# A nanobody on the helix and strand edge of bacterial acylphosphatase

The surface this nanobody covers on bacterial acylphosphatase is a helix lying beside an exposed beta strand, with nonpolar side chains between them and charged ones around the rim. Structures and outcomes alike are computed, so every statement about binding rests on a predicted interface and not on a measurement.

Target sequence: MTELPGNQRRVHLLIHGVVQGVGFRFFVERHAKDLGLKGWVRNVANGAVEVLVEGPAEALDRLVQLCHQGPRGAMVESVRATWAAARGEFARFEIRPTAAAPLRDEPAT

Starting nanobody: QLQLVESGGGLVQAGGSMRLSCAASRNVSSLFTGWHRQAPGKQRELVAKILKKVEIYADSVKGRFTISRDNTKNTVYLQMNSLKVEDTAVYYCAAYNVDTTDRYWGQGTQVTVSS

Structure prediction before any mutation:
């Protein structure tokens, strides 16, 4: 099952716009699972949708492209993403509870 | 079919700023377009890339570098602030079509940050 280990990446997304209350988290979950990606999506109290996800670089780029589009009813104004090496941290993709604030920036190691 | 030409590199002191430009031979608004870098003895790594309203940054440059695009000039810019010696590398413009997996590379521009 282990083929080319250096191609695994991690991306953190902050999605701003009219993005809550429009099915965005379910849209992300469905596509992430279809792409074999692991991690989570959640609402943030400031109105954003936040995603932390790991997997093959090409699949991550596809998910990011889909998040730019968003589900019908969403108006995505921006997607800010941070790219790093995967940590192998997640076994599944899940929707998490709303957070008071997004993850803080931390240097990659 | 697609040509990418970098410019704007050179020598700069640590703490300084520099702006790189990448001119594309045609419209690239539908492609991830951005910058990778390769320091001596290291593998090439993503610095930043942009697709429409999506900006992606390597964790090591977040908050210091800003990518932007001028579609009327088919040009992508990398504004590099608060430069560190470890930012010294050859910087390559790159474009990537997510649908076809085609990749395109420029020839690179040297950025040297002196202490």

Numbering is sequential along each chain, without an antibody scheme. The binder's CDR2 pairs its backbone with target Val79, Ala81 and Trp83, while CDR1 and CDR3 meet the helix around target Asp61. Each variant is made from and compared with the reference, the best design so far, initially the starting nanobody. All swaps are in the binder.

## p.Lys52Gly

This variant is far less likely to bind, by the model. Binder Lys52 rests against target His68, and with glycine there the complex has no dependable placement. Losing that side chain contact, or loosening the CDR2 turn, may be costly in this background.

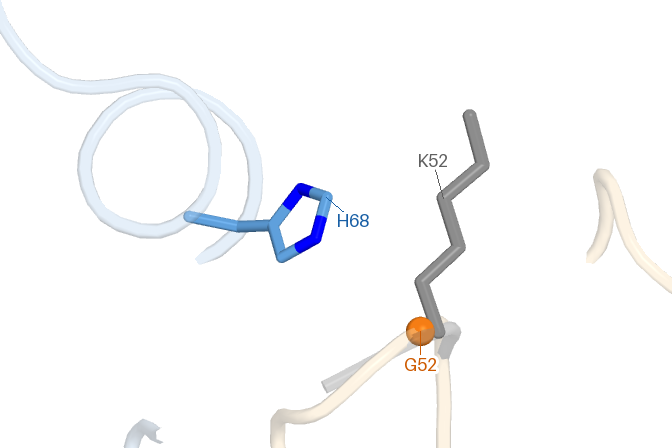
The p.Lys52Gly swap, overlaid on the reference pose beside target His68, with old side chains gray, new ones orange and target residues blue. Throughout, dashed lines are the polar contacts of just the one model drawn; a bond that most other predictions lack is treated as absent in the text.

## p.Tyr96Leu

The model makes binding less likely with leucine. In CDR3, Tyr96 lies against target Asp61, which Leu96 only grazes. The shorter side chain probably leaves this part of the helix poorly covered.

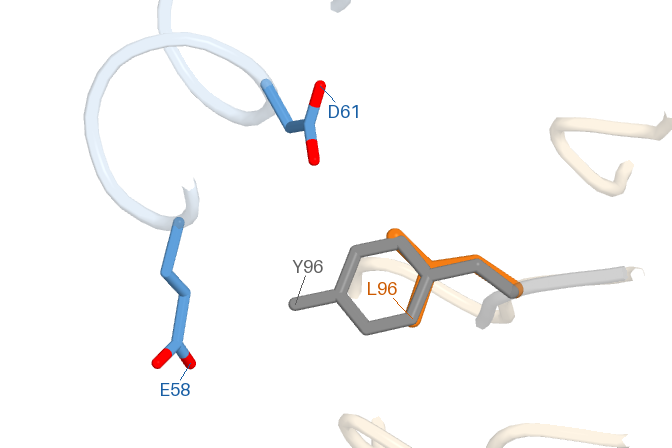
Binder p.Tyr96Leu near target Glu58 and Asp61.

## p.Tyr57Leu/p.Val98Thr/p.Thr101Val

Predicted binding becomes much less likely. In the reference, Tyr57 leans on target Arg80 and makes backbone hydrogen bonds to Ala81 and Trp83. Binder Val98 covers target Asp61, Arg62 and Gln65, while Thr101 has no lasting contact. The variant does not dock reliably; losing the ring or making position 98 polar could each contribute.

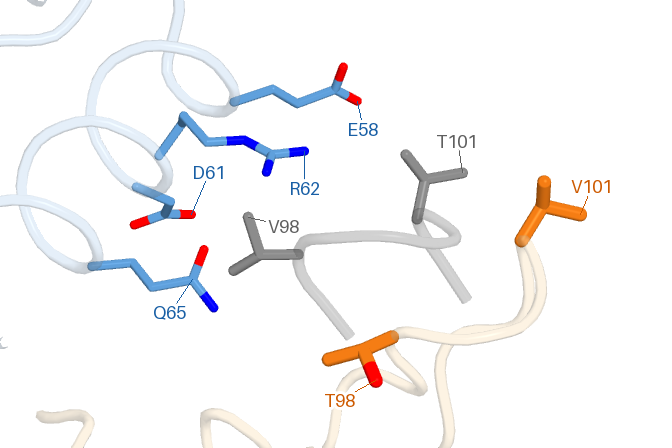
Binder p.Val98Thr/p.Thr101Val on the reference pose, with target Glu58, Asp61, Arg62 and Gln65.

## p.Val54Leu

One extra carbon leaves the nanobody far less likely to bind in the model. Binder Val54 sits between helix and strand, touching target Val64, His68 and Val79. Leucine gives no trustworthy pose. It branches farther from the backbone, which may suit both the space and the strand less well.

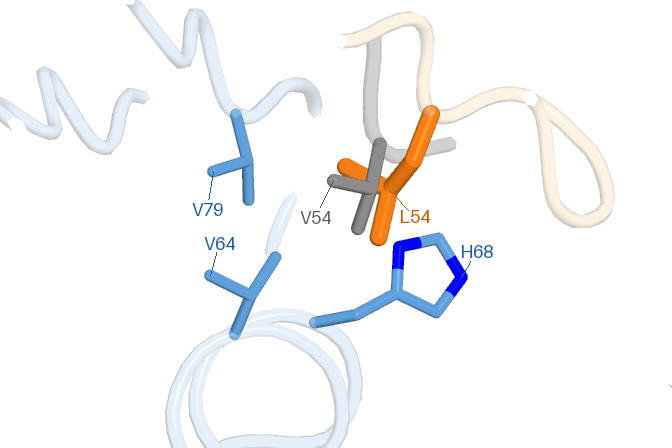
Binder p.Val54Leu among target Val64, His68 and Val79.

## p.Tyr57Trp

Tryptophan sharply lowers the computed likelihood of binding. The backbone bonds from binder position 57 do not in principle require tyrosine, yet no firm complex emerges. The larger ring may fit awkwardly beside target Arg80 and disturb the pairing.

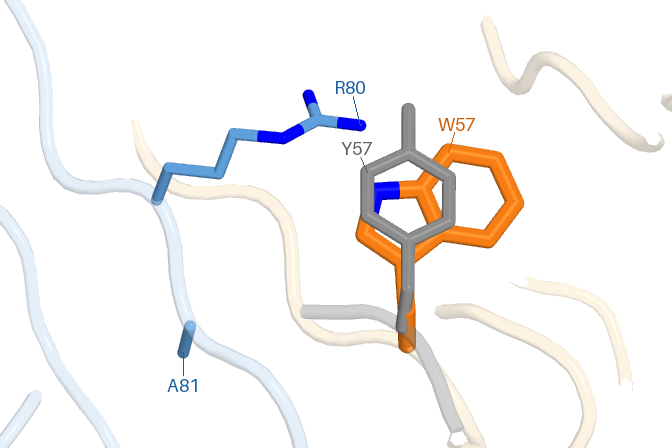
Binder p.Tyr57Trp beside target Arg80 and Ala81.

## p.Phe32Leu

By the model, this variant is much less likely to bind. Phe32, in CDR1, lies over target Asp61 and Val64, and with leucine the docking becomes uncertain. A flat ring plausibly covers the helix in a way that a smaller, branched group cannot.

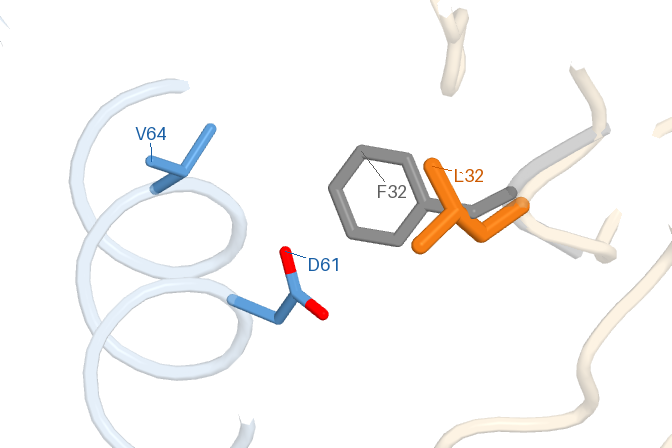
Binder p.Phe32Leu on the reference pose, with target Asp61 and Val64.

## p.Ile56His

Binding is predicted to be far less likely. Binder Ile56 fills a hydrophobic patch formed by target Val64, Ala81 and Trp83. The histidine variant finds no settled position, perhaps because the patch offers little to compensate for burying polar ring nitrogens.

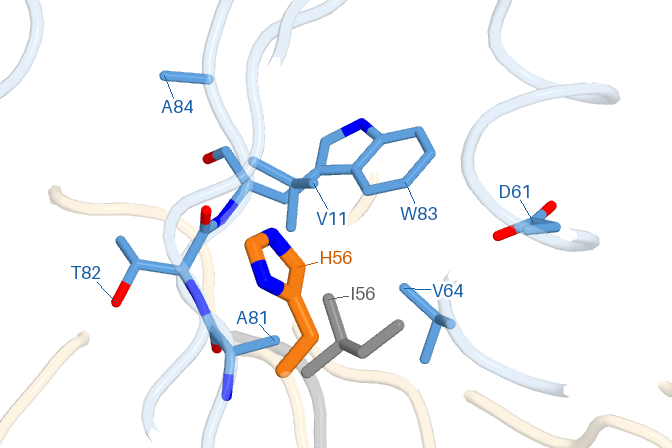
Binder p.Ile56His on the reference pose, with target residues including Val64, Ala81 and Trp83.

## p.Phe32Tyr

Adding a hydroxyl makes modelled binding much less likely. The binder keeps the ring that meets target Asp61 and Val64, but loses its well-defined pose. Together with the leucine result, this suggests a site that suits a ring and has little tolerance for a polar tip.

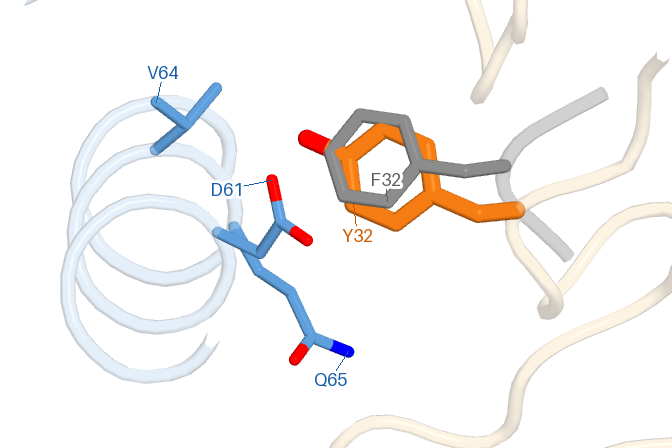
Binder p.Phe32Tyr near target Asp61, Val64 and Gln65.

## p.Lys49His/p.Val54Trp/p.Val98Asn

The model rates this combination far less likely to bind. Binder Lys49 forms a salt bridge with target Asp61, which the shorter, mostly neutral histidine is unlikely to keep. Tryptophan may crowd the Val54 site, and asparagine puts a polar group where Val98 meets the helix. The complex is too uncertain to separate these effects.

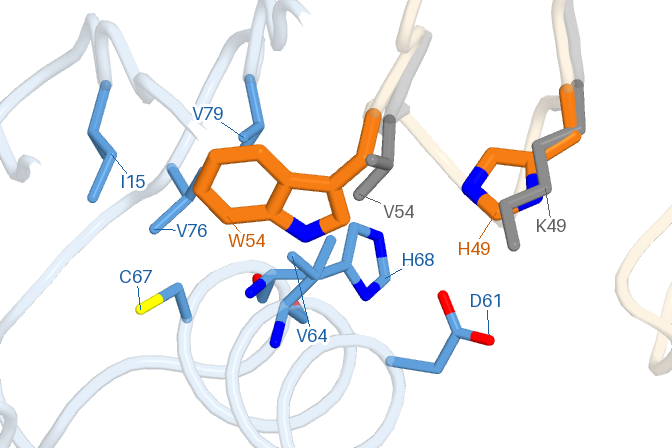
Binder p.Lys49His/p.Val54Trp on the reference pose, with target residues including Asp61, Val64, His68 and Val79.

## p.Val28Thr/p.Lys52Gly/p.Asp102Lys

This variant is far more likely to bind, by the model, and becomes the reference with all three swaps. Neither Thr28 nor Lys102 touches the target steadily, and Gly52 only brushes target His68. The new contacts come from neighbours: binder Lys53 trades its packing against His68 for a hydrogen bond from its backbone, and binder Arg103 gains a salt bridge to target Glu58. Binder Tyr57 also loses contact with target Arg80.

Glycine may let the turn adjust, and reversing the charge at 102 may free Arg103. Since p.Lys52Gly alone does badly, the gain appears to need at least one of its companions.

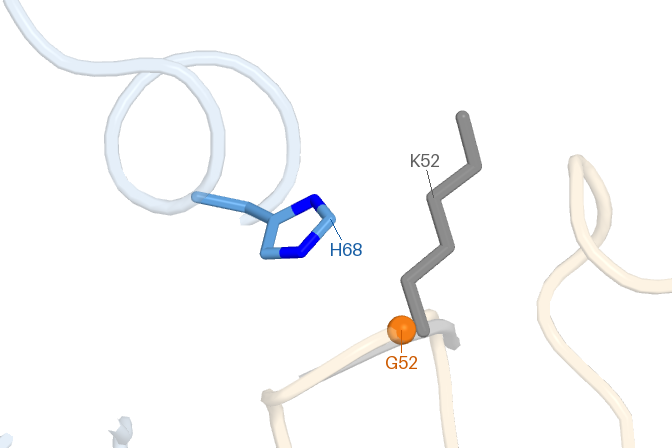
The p.Lys52Gly swap of this variant beside target His68.

## p.Thr33Val/p.Gly52Lys/p.Val54Ile

Against the new reference, predicted binding is less likely. Binder Lys52 and Lys53 again lie against target His68, Ile54 keeps the same three partners as valine, and Val33 makes no steady contact. However, binder Phe32 loses target Val64, and binder Lys62 loses its salt bridge to target Asp105. Added bulk may shift the nanobody, though no one swap can be blamed.

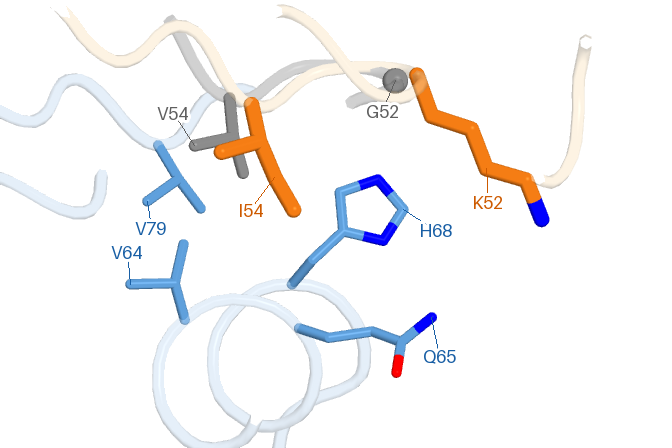
Binder p.Gly52Lys/p.Val54Ile with target Val64, Gln65, His68 and Val79.

## p.Leu51Val/p.Gly52Ala/p.Arg103Lys

The computed chance of binding falls steeply, and no reliable complex forms. Valine may fall short of target Gln65, which binder Leu51 touches, and alanine may restrict the turn. Lysine keeps the charge of binder Arg103 but lacks its forked end for pairing with target Glu58. Any of these could matter.

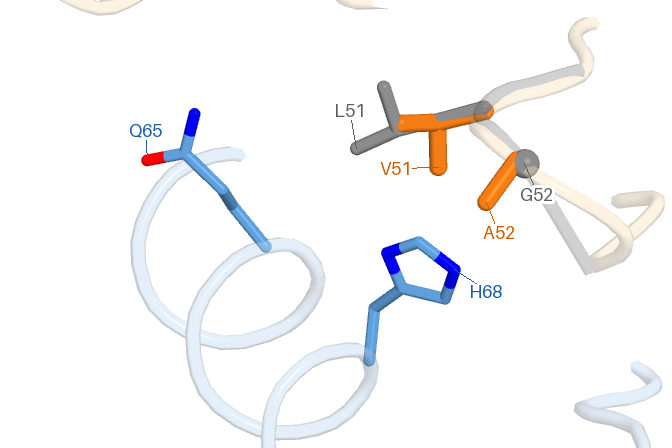
Binder p.Leu51Val/p.Gly52Ala on the reference pose, with target Gln65 and His68.

## p.Ser29Gly/p.Leu51Phe/p.Ile56Val

These swaps leave the nanobody much less likely to bind in the model. Binder Ser29 has no lasting contact, Leu51 meets target Gln65, and Ile56 occupies the hydrophobic patch. Trimming Ile56 could leave a gap, but with three changes and an unresolved pose that remains a guess.

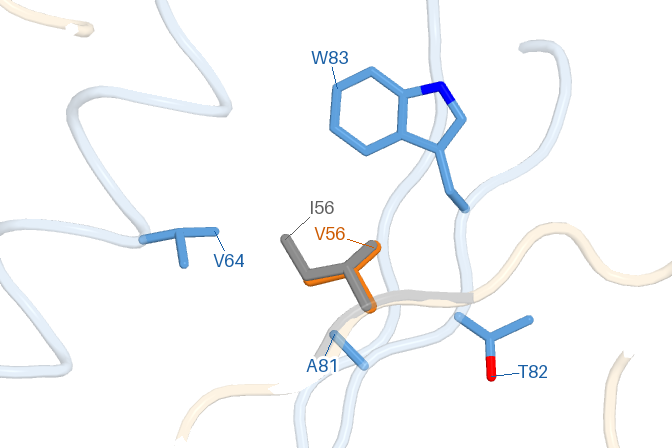
Binder p.Ile56Val on the reference pose, with target Val64, Ala81, Thr82 and Trp83.

## p.Ile56Tyr

With tyrosine, the model finds binding far less likely. As with histidine, replacing the isoleucine that contacts target Val64, Ala81 and Trp83 leaves no convincing arrangement. The patch seems to prefer a compact aliphatic group to a ring carrying polar atoms.

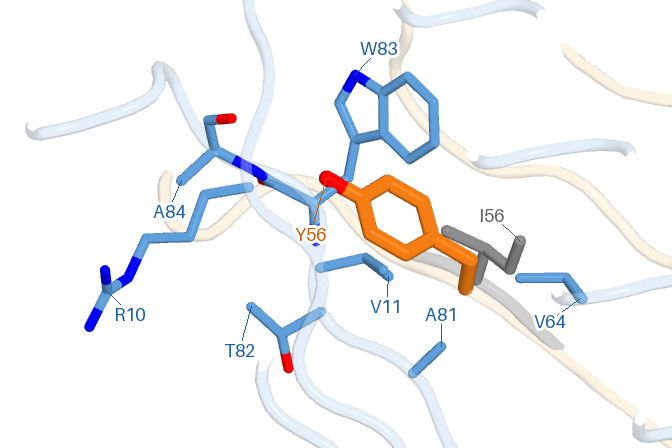
Binder p.Ile56Tyr on the reference pose, with target residues including Val64, Ala81 and Trp83.

## p.Glu55Tyr

Predicted binding becomes far more likely, and Tyr55 joins the reference. Binder position 55 keeps its backbone hydrogen bonds to target Val79 and Ala81, and the new ring rests on target Arg80. Aromatic rings associate well with arginine's flat, charged end and its aliphatic stem. Tyr55 probably supplies cover that binder Tyr57 no longer gives.

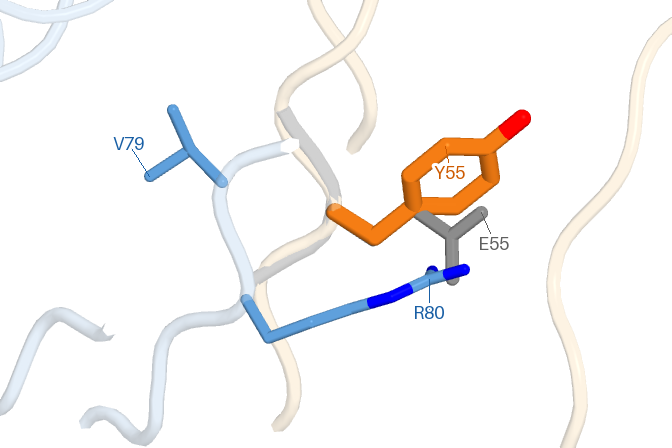
Binder p.Glu55Tyr beside target Val79 and Arg80.

## p.Leu51Phe/p.Gly52Lys/p.Tyr55Glu

By the model, this combination is much less likely to bind. It does make new contacts: binder Phe51, Lys52 and Lys53 all press on target His68, Glu55 forms a salt bridge with target Arg80, and binder His36 hydrogen-bonds to target Glu3. But the tyrosine ring is gone, as is the bond from the Lys53 backbone to His68. Those losses apparently outweigh the additions, consistent with the preference for tyrosine at 55.

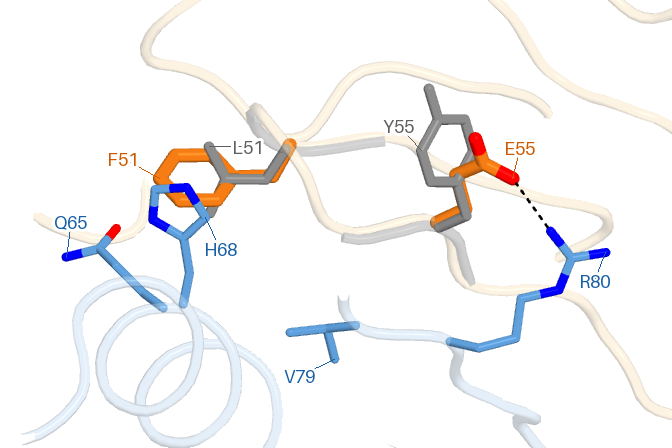
Binder p.Leu51Phe/p.Tyr55Glu with target Gln65, His68, Val79 and Arg80.

## p.Lys49Asn

Asparagine greatly reduces the modelled likelihood of binding. Short and neutral, it cannot reproduce the salt bridge from binder Lys49 to target Asp61, and the nanobody is no longer placed with confidence. This single swap suggests that the charge pair is an anchor.

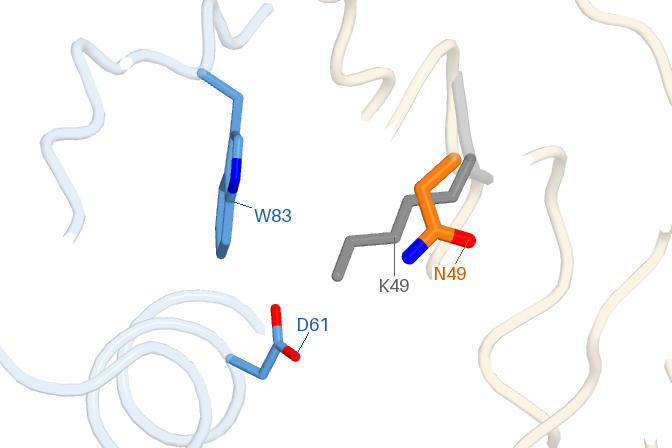
Binder p.Lys49Asn on the reference pose, with target Asp61 and Trp83.

## p.Lys53Trp/p.Val54Phe/p.Tyr57Met

The variant is predicted to be far less likely to bind. In the reference, binder Lys53 hydrogen-bonds to target His68, Val76 and Val79 and lies along Glu77. Val54 points between helix and strand, and Tyr57 continues the backbone pairing. No clear pose survives, possibly because two large rings crowd this closely paired segment.

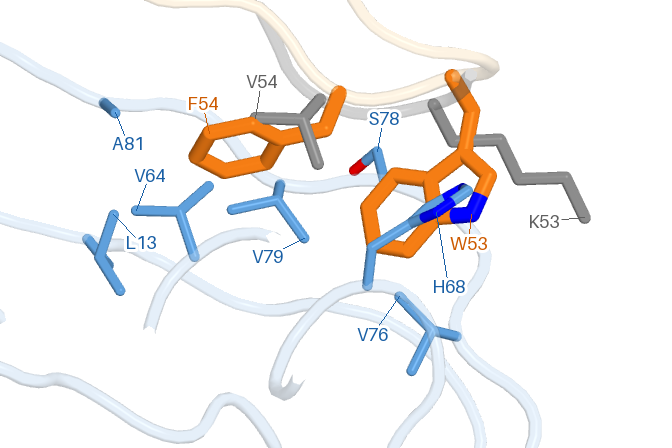
Binder p.Lys53Trp/p.Val54Phe on the reference pose, with target residues including Val64, His68, Val76 and Val79.

## p.Leu51Tyr/p.Ile56Phe/p.Tyr57Val

Binding comes out much less likely in the model, with no dependable docking. Rings replace binder Leu51, at target Gln65, and Ile56, in the hydrophobic patch, while position 57 loses its ring. A poor fit for Phe56 would agree with the other rings tried there, but its effect is not isolated.

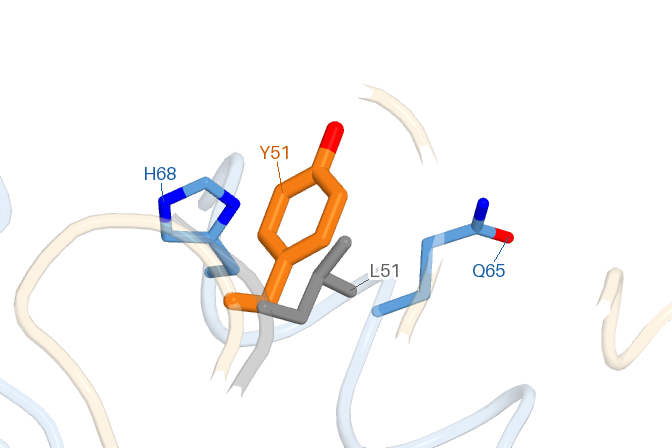
Binder p.Leu51Tyr on the reference pose, with target Gln65 and His68.

## The design carrying p.Val28Thr/p.Lys52Gly/p.Glu55Tyr/p.Asp102Lys

The best design of the series carries these four swaps. Its interface is confidently predicted, and by the model it is far more likely to bind than the starting nanobody.

Final sequence: QLQLVESGGGLVQAGGSMRLSCAASRNTSSLFTGWHRQAPGKQRELVAKILGKVYIYADSVKGRFTISRDNTKNTVYLQMNSLKVEDTAVYYCAAYNVDTTKRYWGQGTQVTVSS

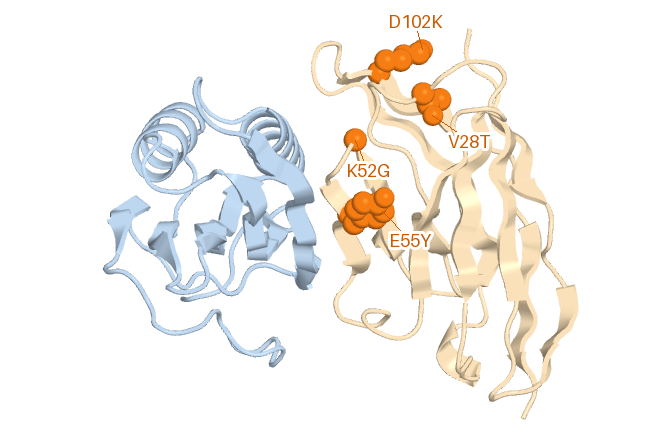
The whole final complex, with the target pale blue, the binder pale orange and side chains that differ from the start as orange spheres.

## What this target wants from a binder

The predictions favor a CDR2 whose backbone at positions 53, 55 and 57 pairs with target Val79, Ala81 and Trp83, extended by framework Asp59. Facing the nonpolar surface around target Val64, they favor compact, branched Val54 and Ile56, with Phe32 alongside. On the strand's other face, tyrosine at binder 55 suits target Arg80 better than glutamate does, despite glutamate's complementary charge.

Along the helix, the favored design pairs binder Lys49 with target Asp61, Arg103 with target Glu58, and Asp99 with target Arg62, though only Lys49 is tested alone. Binder Leu51, Tyr96 and Val98 add cover. Gly52 is favored in company with Thr28 and Lys102, and disfavored alone in the starting nanobody.

The predictions argue against rings at binder 56, larger side chains at 54, leucine or tyrosine at 32, tryptophan at 57, leucine at 96 and loss of the charge at 49. They favor a close fit and intact backbone pairing over simply adding contacts.